# Editing a minibinder against a putative pre-16S rRNA nuclease

The starting design is a 66-residue helical minibinder that rests its first and third helices on a putative pre-16S rRNA nuclease from Bacteroidota.

Target sequence: MGRILAIDYGLKRCGIAVTDVLGMIPGGLCTVATYTLEKFLSDYIAKEPIDLILVGYPRQMNGQESESMAKIRPFVEKLKKKYPDIPVEYEDERFTSVLAQRSIIEAGIPKMKRRNKGLVDEVSAVIILQSYLERKDYRSSF

Starting binder: QELSPEQNLELMDRLIAAFYQGKVRTFDDFKQFMKDQGVEEGTIAFVNMVLVFKRLLLLKRRAEAQ

Computed backbone of the complex, before any changes:
């Protein structure tokens, strides 16, 4: 039984979220500097069983790949090689930042605190997990 | 007031347990629970737990609809 881990990969910072051990409840874990991400993952995966890694797939609203994919794609390929027993999948995040902002507002966070970049990154990672879980739940309803 | 990754997971686990024990049923219950845990409104930890609570309500609603 293992957690699902999601990464909102940014050029400077990455938001991290994980599920509970049953893979049902997504929660924010932390934000790390991007250059420390591989060490964080190495340490975390050594301590916690991870069944799936999701990486946000940033696209422009017109469906074309963003420039950040030049960094994300090699990172994902490295993860797949380092952890061959853990599936690594992309999750579409075209609307994740908007949904994160809505969730922050709905949680009642004062306007002054809504600009905390770590908050947005972490919430965006949670929304990546939520999106995956809702697609999986819907598919299982057949 | 950022929690460590371990503290975030422990808080999430406590909220999940309290929810299924019936101790946290409404948003007012949730706010009191977070206050008892020493987590202030407006923190990253608080927002993350709001998302956890909303997910728990959704799963409960889906289970009741079956």
């Amino acid at each position: 039984m293992g957690r699902i881990l999601a990464i909102d990969y940014g050029l400077k910072r990455c938001g991290i979220a994980v599920t509970d051990v049953l893979g049902m409840i997504p929660g924010g874990l932390c934000t790390v500097a991007t250059y420390t991400l591989e060490k964080f993952l190495s340490d975390y995966i050594a301590k916690e069983p991870i069944d799936l890694i999701l990486v946000g797939y940033p696209r422009q609203m017109n469906g074309q790949e963003s420039e950040s994919m030049a960094k994300i794609r090699p990172f994902v390929e490295k993860l797949k090689k380092k952890y061959p027993d853990i599936p690594v999948e992309y999750e579409d995040e075209r609307f994740t930042s908007v949904l994160a902002q809505r969730s922050i507002i709905e949680a009642g966070i004062p306007k002054m605190k809504r600009r905390n970049k770590g908050l947005v990154d972490e919430v965006s990672a949670v929304i990546i997990l939520q999106s995956y879980l809702e697609r999986k739940d819907y598919r299982s309803s057949f | 007031q950022e929690l460590s990754p371990e503290q975030n997971l422990e808080l999430m686990d406590r909220l999940i347990a309290a929810f299924y024990q019936g101790k946290v049923r409404t948003f007012d219950d949730f706010k009191q629970f977070m206050k008892d845990q020493g987590v202030e409104e407006g923190t990253i930890a608080f927002v993350n737990m709001v998302l956890v609570f909303k997910r728990l309500l959704l799963l409960k609603r889906r289970a009741e609809a079956q």

Helix 1 lies against target R3, D20, I25, L29 and C30. Helix 3 runs from target A107 and L119, past V126 and the M24–P26 loop, to D137.

All structures and outcomes here are computed predictions, and none comes from an assay. Each round edits the parent, the best design so far, which carries on unchanged unless I say otherwise.

## Round 1: P5E and I44Q

Binder P5 sits against target L29 and C30, and binder I44 against target L119. Predicted affinity decreases sharply. No reliable bound arrangement emerges, possibly because both edits bring polar groups to nonpolar contacts.

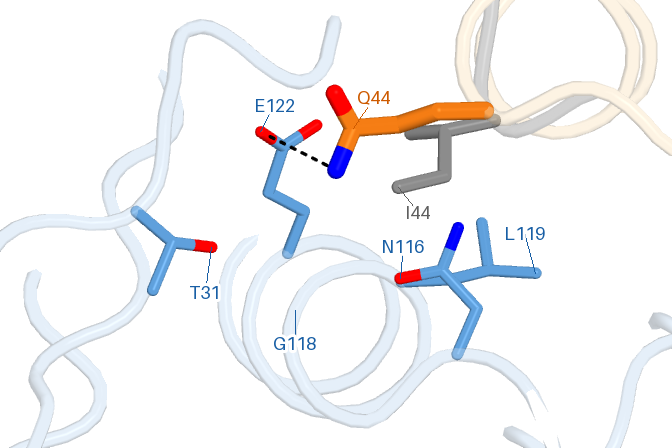
I44Q near target N116, G118 and L119, with the old side chain gray, the new one orange and target residues blue. Here and below, any dashes link polar atoms that lie close in one sampled model; a bond that most other predictions lack is treated as absent in the text.

## Round 2: N8Q and V52N

Binder N8 hydrogen-bonds to the backbone of target L29, while V52 touches target I25. The pair brings a large decrease in predicted affinity, and the binder cannot be placed with confidence. Glutamine may overshoot the backbone partner, or asparagine may suit the greasy I25 poorly.

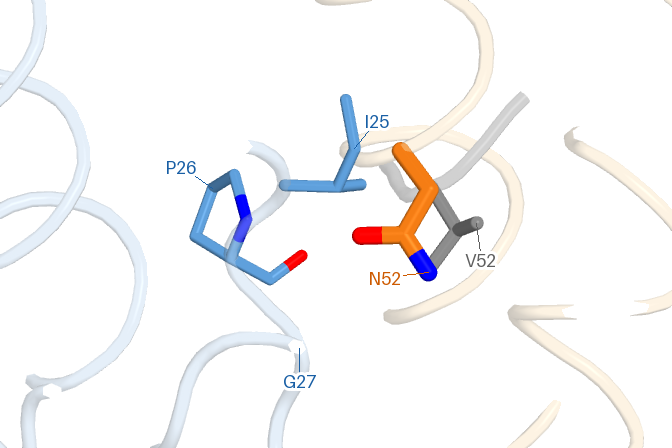
V52N beside target I25, P26 and G27.

## Round 3: L9Q and E41D

Binder L9 leans on target R3 and L29, whereas E41, in a loop, has no lasting target contact. Predicted affinity increases, and this becomes the parent.

Q9 lies against target R3 and Y44 and hydrogen-bonds to target Y44 and E48, while D41 stays clear. Binder P5 also gains target F40, and binder E6 and D13 form salt bridges with target K47 and R3, respectively, although M12 loosens from target D20. An amide plausibly suits this polar patch better than leucine, but D41 could also contribute.

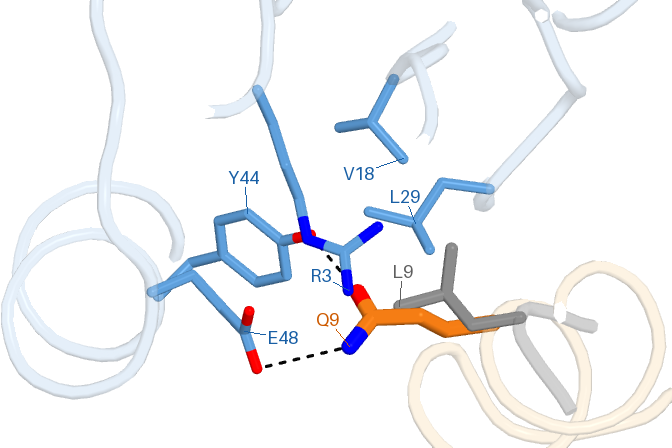
L9Q among target R3, L29, Y44 and E48.

## Round 4: I16T and R62Q

In the parent, I16 contacts target I25 and R62 forms salt bridges with target E134 and D137. Predicted affinity decreases steeply. T16 only grazes I25, and Q62 only grazes D137. Reduced nonpolar contact, lost charge pairing or both could be responsible.

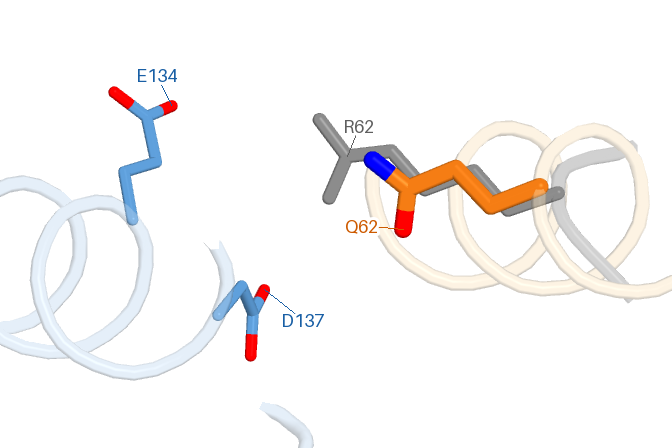
R62Q with target E134 and D137.

## Round 5: E6R and L59I

Binder E6 pairs with target K47, and L59 lies across target M24 and I25. The result is a large decrease in predicted affinity. R6 finds no stable partner, I59 keeps only M24, and binder Q9 stops packing against target Y44. A positive charge near K47 may be unwelcome, and isoleucine's branching may fit the loop less well.

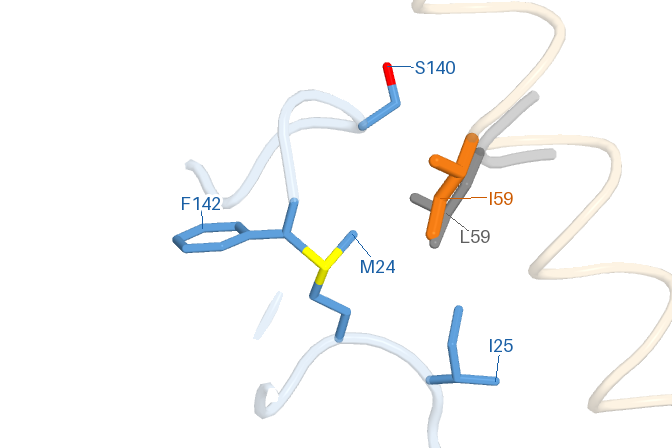
L59I next to target M24 and I25.

## Round 6: M12H and R55M

Binder M12 merely brushes the target around V18–D20 and I25–G27. R55 hydrogen-bonds to the backbone of target M24, lies against I25, P26 and L133, and pairs with E134 and D137. Predicted affinity is essentially unchanged, so the parent stays.

H12 contacts target T19 and P26 and hydrogen-bonds to the I25 backbone. M55 touches target I25, P26 and Q130 without arginine's polar bonds, and binder V52 loses I25. Histidine's gains may offset those losses, or methionine's packing may be enough.

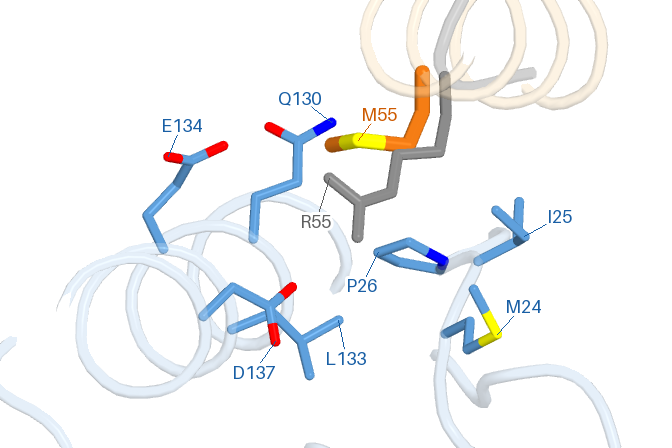
R55M among target M24, I25, P26, Q130, E134 and D137.

## Round 7: K54H and L59K

Binder K54 has only glancing contact with target A107, while L59 covers target M24 and I25. Here predicted affinity decreases greatly. H54 holds nothing steadily, and K59 retains only I25. Like isoleucine, lysine covers just part of leucine's footprint, which may explain some of the cost.

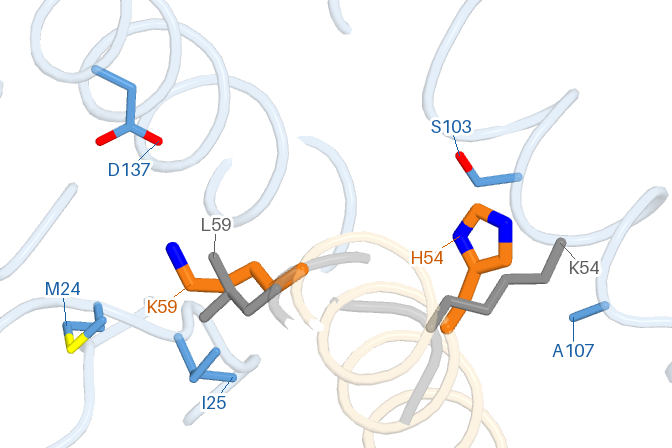
L59K and K54H with target M24, I25, S103 and A107.

## Round 8: M12R and I44F

Binder M12 skims the target, and I44 nestles against target N116, G118 and L119. Predicted affinity shows a large decrease.

R12 hydrogen-bonds to the backbone of target V18, T19 and I25, but brings its positive charge close to target R3. Binder Q9 shifts toward target L29, losing R3 and its bond to target E48, and binder D13 loses its salt bridge. F44 contacts target L119 and E122. Repulsion may outweigh the new hydrogen bonds, though the bulky ring could also hurt.

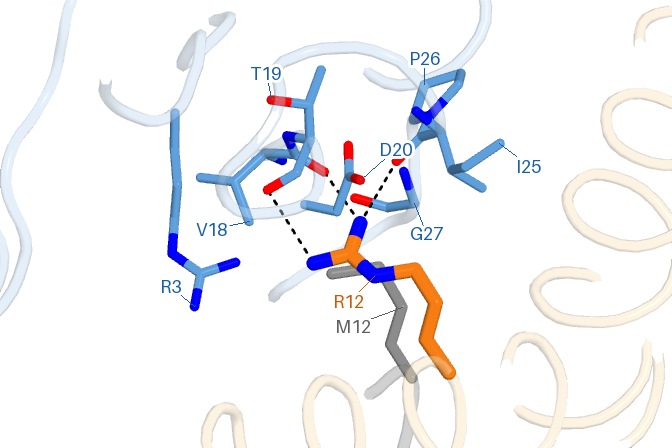
M12R near target R3, V18, T19 and I25.

## Round 9: D41S and L56R

Binder D41 makes no persistent target contact, and L56 rests on target I25. Predicted affinity decreases markedly. S41 remains unengaged, while R56 hardly reaches I25. Trading a hydrophobic contact for a charged side chain is the likelier cause, although an effect on the binder's loop remains possible.

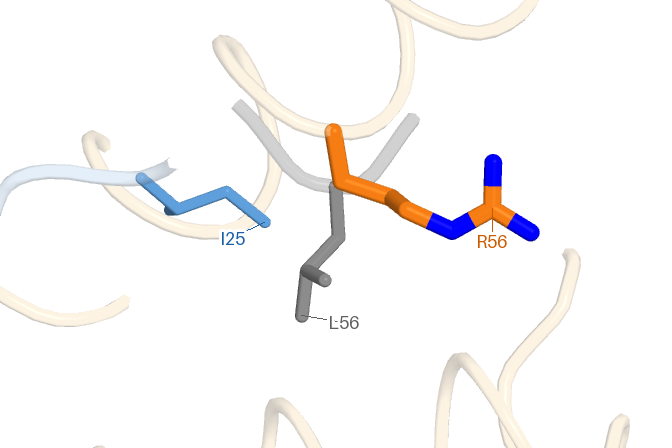
L56R beside target I25.

## Round 10: Q9L and Y20R

Binder Q9 touches target R3 and hydrogen-bonds to target Y44 and E48, while binder Y20 just brushes target I25. Predicted affinity decreases.

L9 contacts target R3, L29 and Y44, but its side chain cannot hydrogen-bond, and R20 has no steady partner. Binder M12 regains target D20, while P5 loses target F40 and D13 loses R3. This partial reversal of round 3 supports a role for glutamine, though Y20R clouds the comparison.

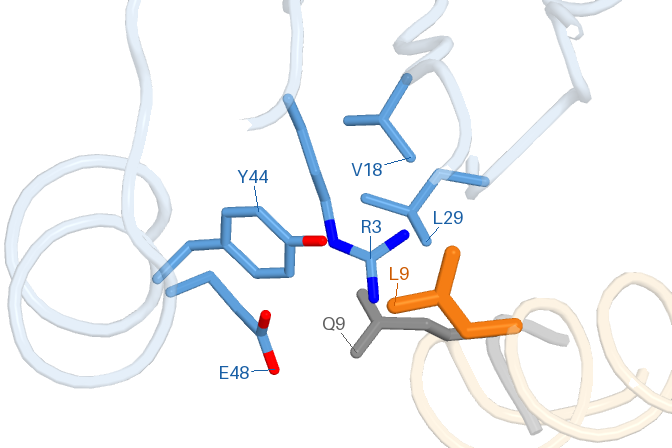
Q9L with target R3, L29, Y44 and E48.

## Round 11: M12T and L51F

Binder M12 touches the target lightly, and L51 sits on target V123 and V126. A steep decrease in predicted affinity follows. T12 loses touch, while F51 adds target S103 and I127. Binder Q9 and D13 lose the same partners as in round 8. The ring may crowd its site, or threonine may support helix 1 poorly.

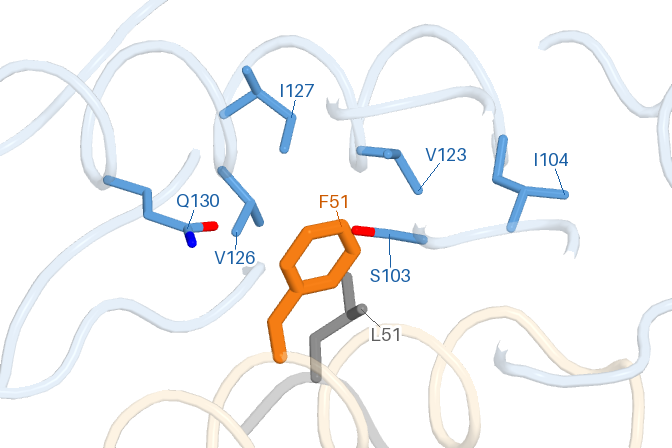
L51F among target S103, V123, V126 and I127.

## Round 12: L51R and V52I

These neighboring binder residues meet nonpolar surfaces, L51 at target V123 and V126, and V52 at target I25. Predicted affinity decreases drastically. With no trustworthy bound model, the reason is uncertain, but burying a charge against valines looks costlier than enlarging V52.

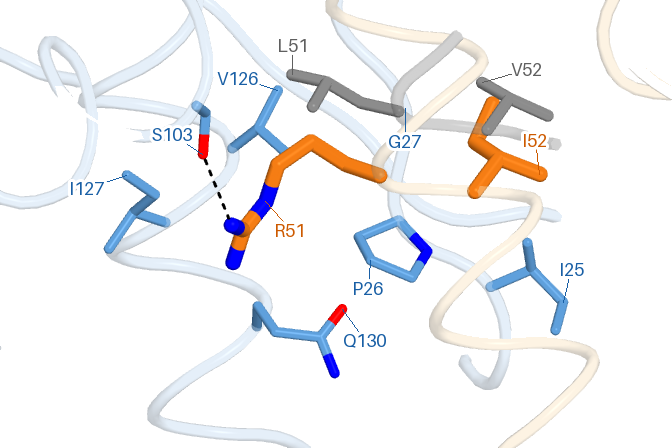
L51R and V52I with target I25, P26, S103 and V126.

## Round 13: N48H and R55I

Binder N48 lies on target G28 and hydrogen-bonds to target E122, while R55 spans the target's M24–P26 loop and its acidic E134 and D137. Predicted affinity decreases by a wide margin.

H48 preserves asparagine's contacts, but I55 touches only P26. Binder I44, L51 and V52 lose target L119, V126 and I25, respectively, despite a new backbone hydrogen bond from binder G42 to target K113. Since methionine was tolerated at 55 alongside H12, isoleucine's short reach or the larger H48 may matter more than the missing charge.

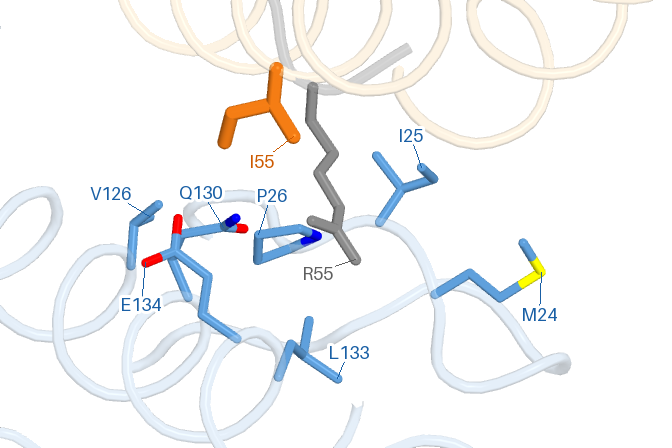
R55I near target M24, I25, P26 and E134.

## Round 14: P5V and V50L

Binder P5 fits against target L29, C30 and F40, and V50 against target A107. The predicted affinity decrease is large. V5 exchanges F40 for target Y44, L50 keeps A107, and binder D13 parts from target R3. Helix 1 may sit differently without proline, though these modest changes hardly explain so large a loss.

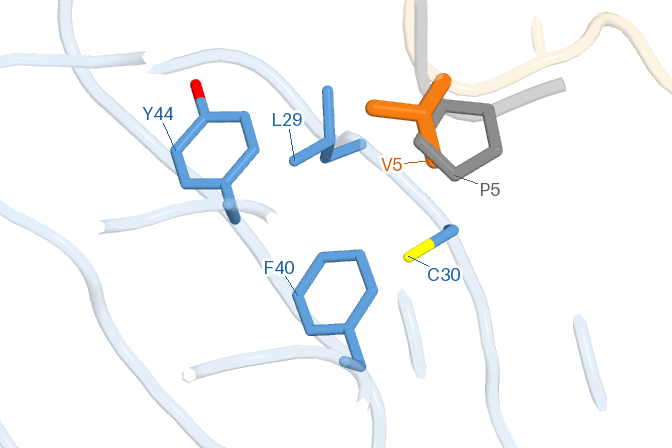
P5V with target L29, C30, F40 and Y44.

## Round 15: I16M and K54E

Binder I16 meets target I25, and K54 grazes target A107. Predicted affinity decreases substantially. M16 reaches target D20 as well as I25, while E54 has no lasting contact. Binder Q9 and D13 again lose target R3, and Q9 its bond to target E48. Methionine may nudge helix 1 aside, or glutamate may be disfavored near target E106.

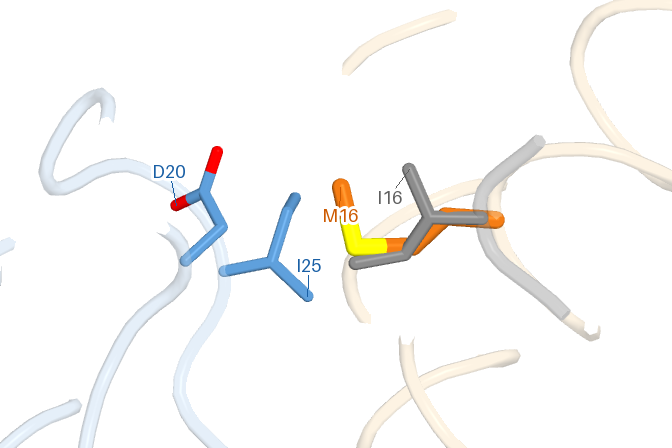
I16M beside target D20 and I25.

## Round 16: P5D and I44V

Binder P5 contacts target L29, C30 and F40, and I44 contacts target N116, G118 and L119. Together the edits greatly decrease predicted affinity. D5 keeps proline's neighbors but sets a charge against them, and V44 retains only L119. Either the cost of stripping water from aspartate or the thinner packing could account for it.

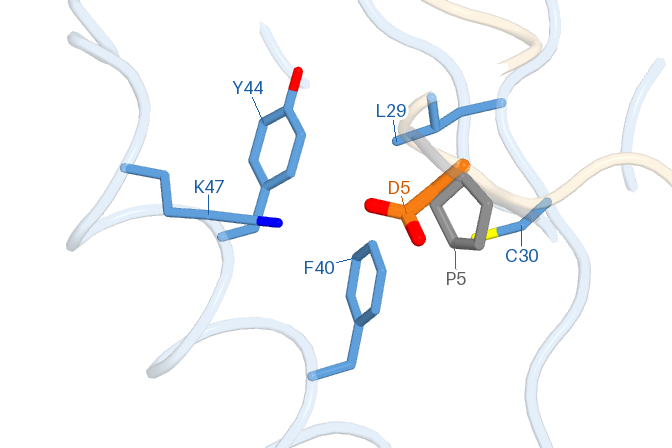
P5D among target L29, C30 and F40.

## Round 17: L51F and L56F

Binder L51 rests against target V123 and V126, and L56 against target I25. Predicted affinity decreases heavily. Both rings keep those partners, and F51 adds target S103, so lost contacts are no explanation. Crowding is plausible, especially as F51 also appeared in round 11, but it is never tested alone.

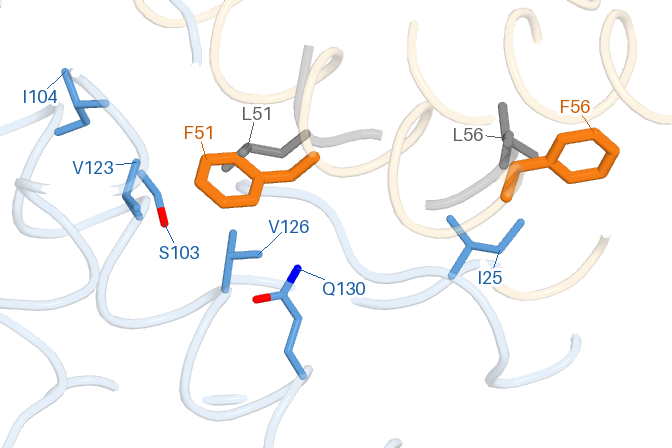
L51F and L56F with target I25, S103, V123 and V126.

## Round 18: E6M and D13E

Binder E6 forms a salt bridge with target K47, and D13 with target R3. Predicted affinity increases, making this the new parent.

M6 only brushes target Y44 and E48, while E13 maintains the pairing with R3. The K47 bridge therefore looks dispensable. Glutamate may reach R3 more comfortably and favors helices more than aspartate, and methionine removes a negative charge near target E48. The contacts do not reveal which edit helps.

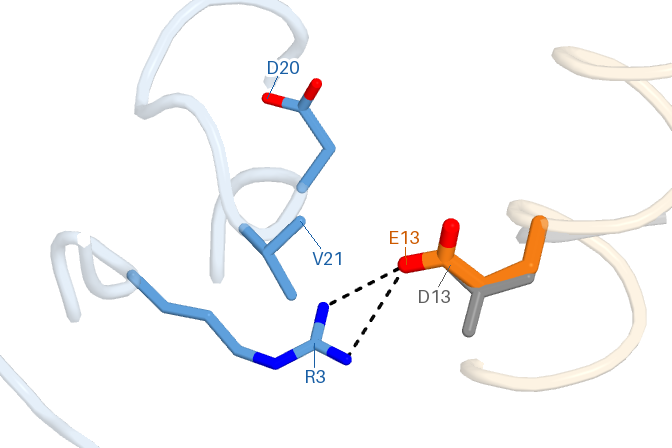
D13E near target R3, D20 and V21.

## Round 19: L51I and K54Q

Binder L51 covers target V123 and V126, and K54 now lightly touches target E106. Predicted affinity decreases sharply. I51 holds V123 but loses V126, while Q54 still just grazes E106. Leucine's exact shape may matter, as may lysine's charge near that acidic residue.

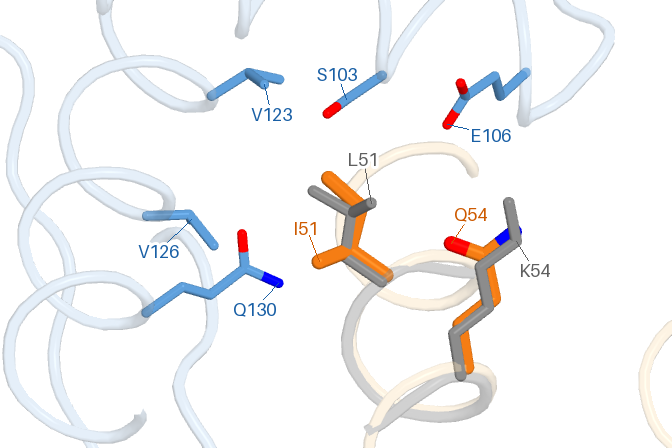
L51I and K54Q with target S103, E106, V123 and V126.

## What this target wants from a binder

The best design comes from round 18 and carries E6M, L9Q, D13E and E41D. Its modelled interface is confident, and its predicted affinity is far higher than the starting design's.

Final binder: QELSPMQNQELMERLIAAFYQGKVRTFDDFKQFMKDQGVEDGTIAFVNMVLVFKRLLLLKRRAEAQ

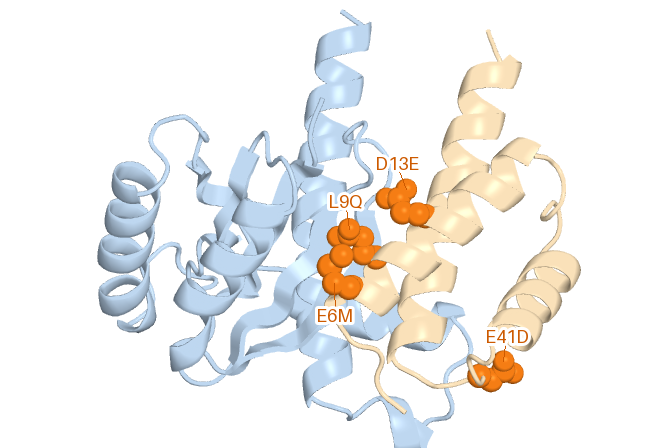
The final complex, with the target pale blue, the binder pale orange and side chains changed from the start shown as orange spheres.

On helix 1, the predictions favor proline at 5 against target L29, C30 and F40, and asparagine at 8 for the L29 backbone. They also favor glutamine at 9 to hydrogen-bond with target Y44 and E48, and an acidic residue at 13 facing target R3.

Elsewhere they favor closely fitted aliphatic side chains. Binder I16, V52, L56 and L59 cover target M24 and I25, and L51 sits on target V123 and V126. Binder I44, V47 and V50 meet the patch formed by target A107, I109 and L119. Binder N48 supplies a hydrogen bond to target E122, and R55 and R62 pair with target E134 and D137, although methionine at 55 is tolerated together with H12.

The predictions argue against polar or charged groups on the nonpolar patches, positive charge beside target R3, and aromatic rings or altered branching in place of the interface leucines. Because edits always come in pairs, each single-position preference remains an inference.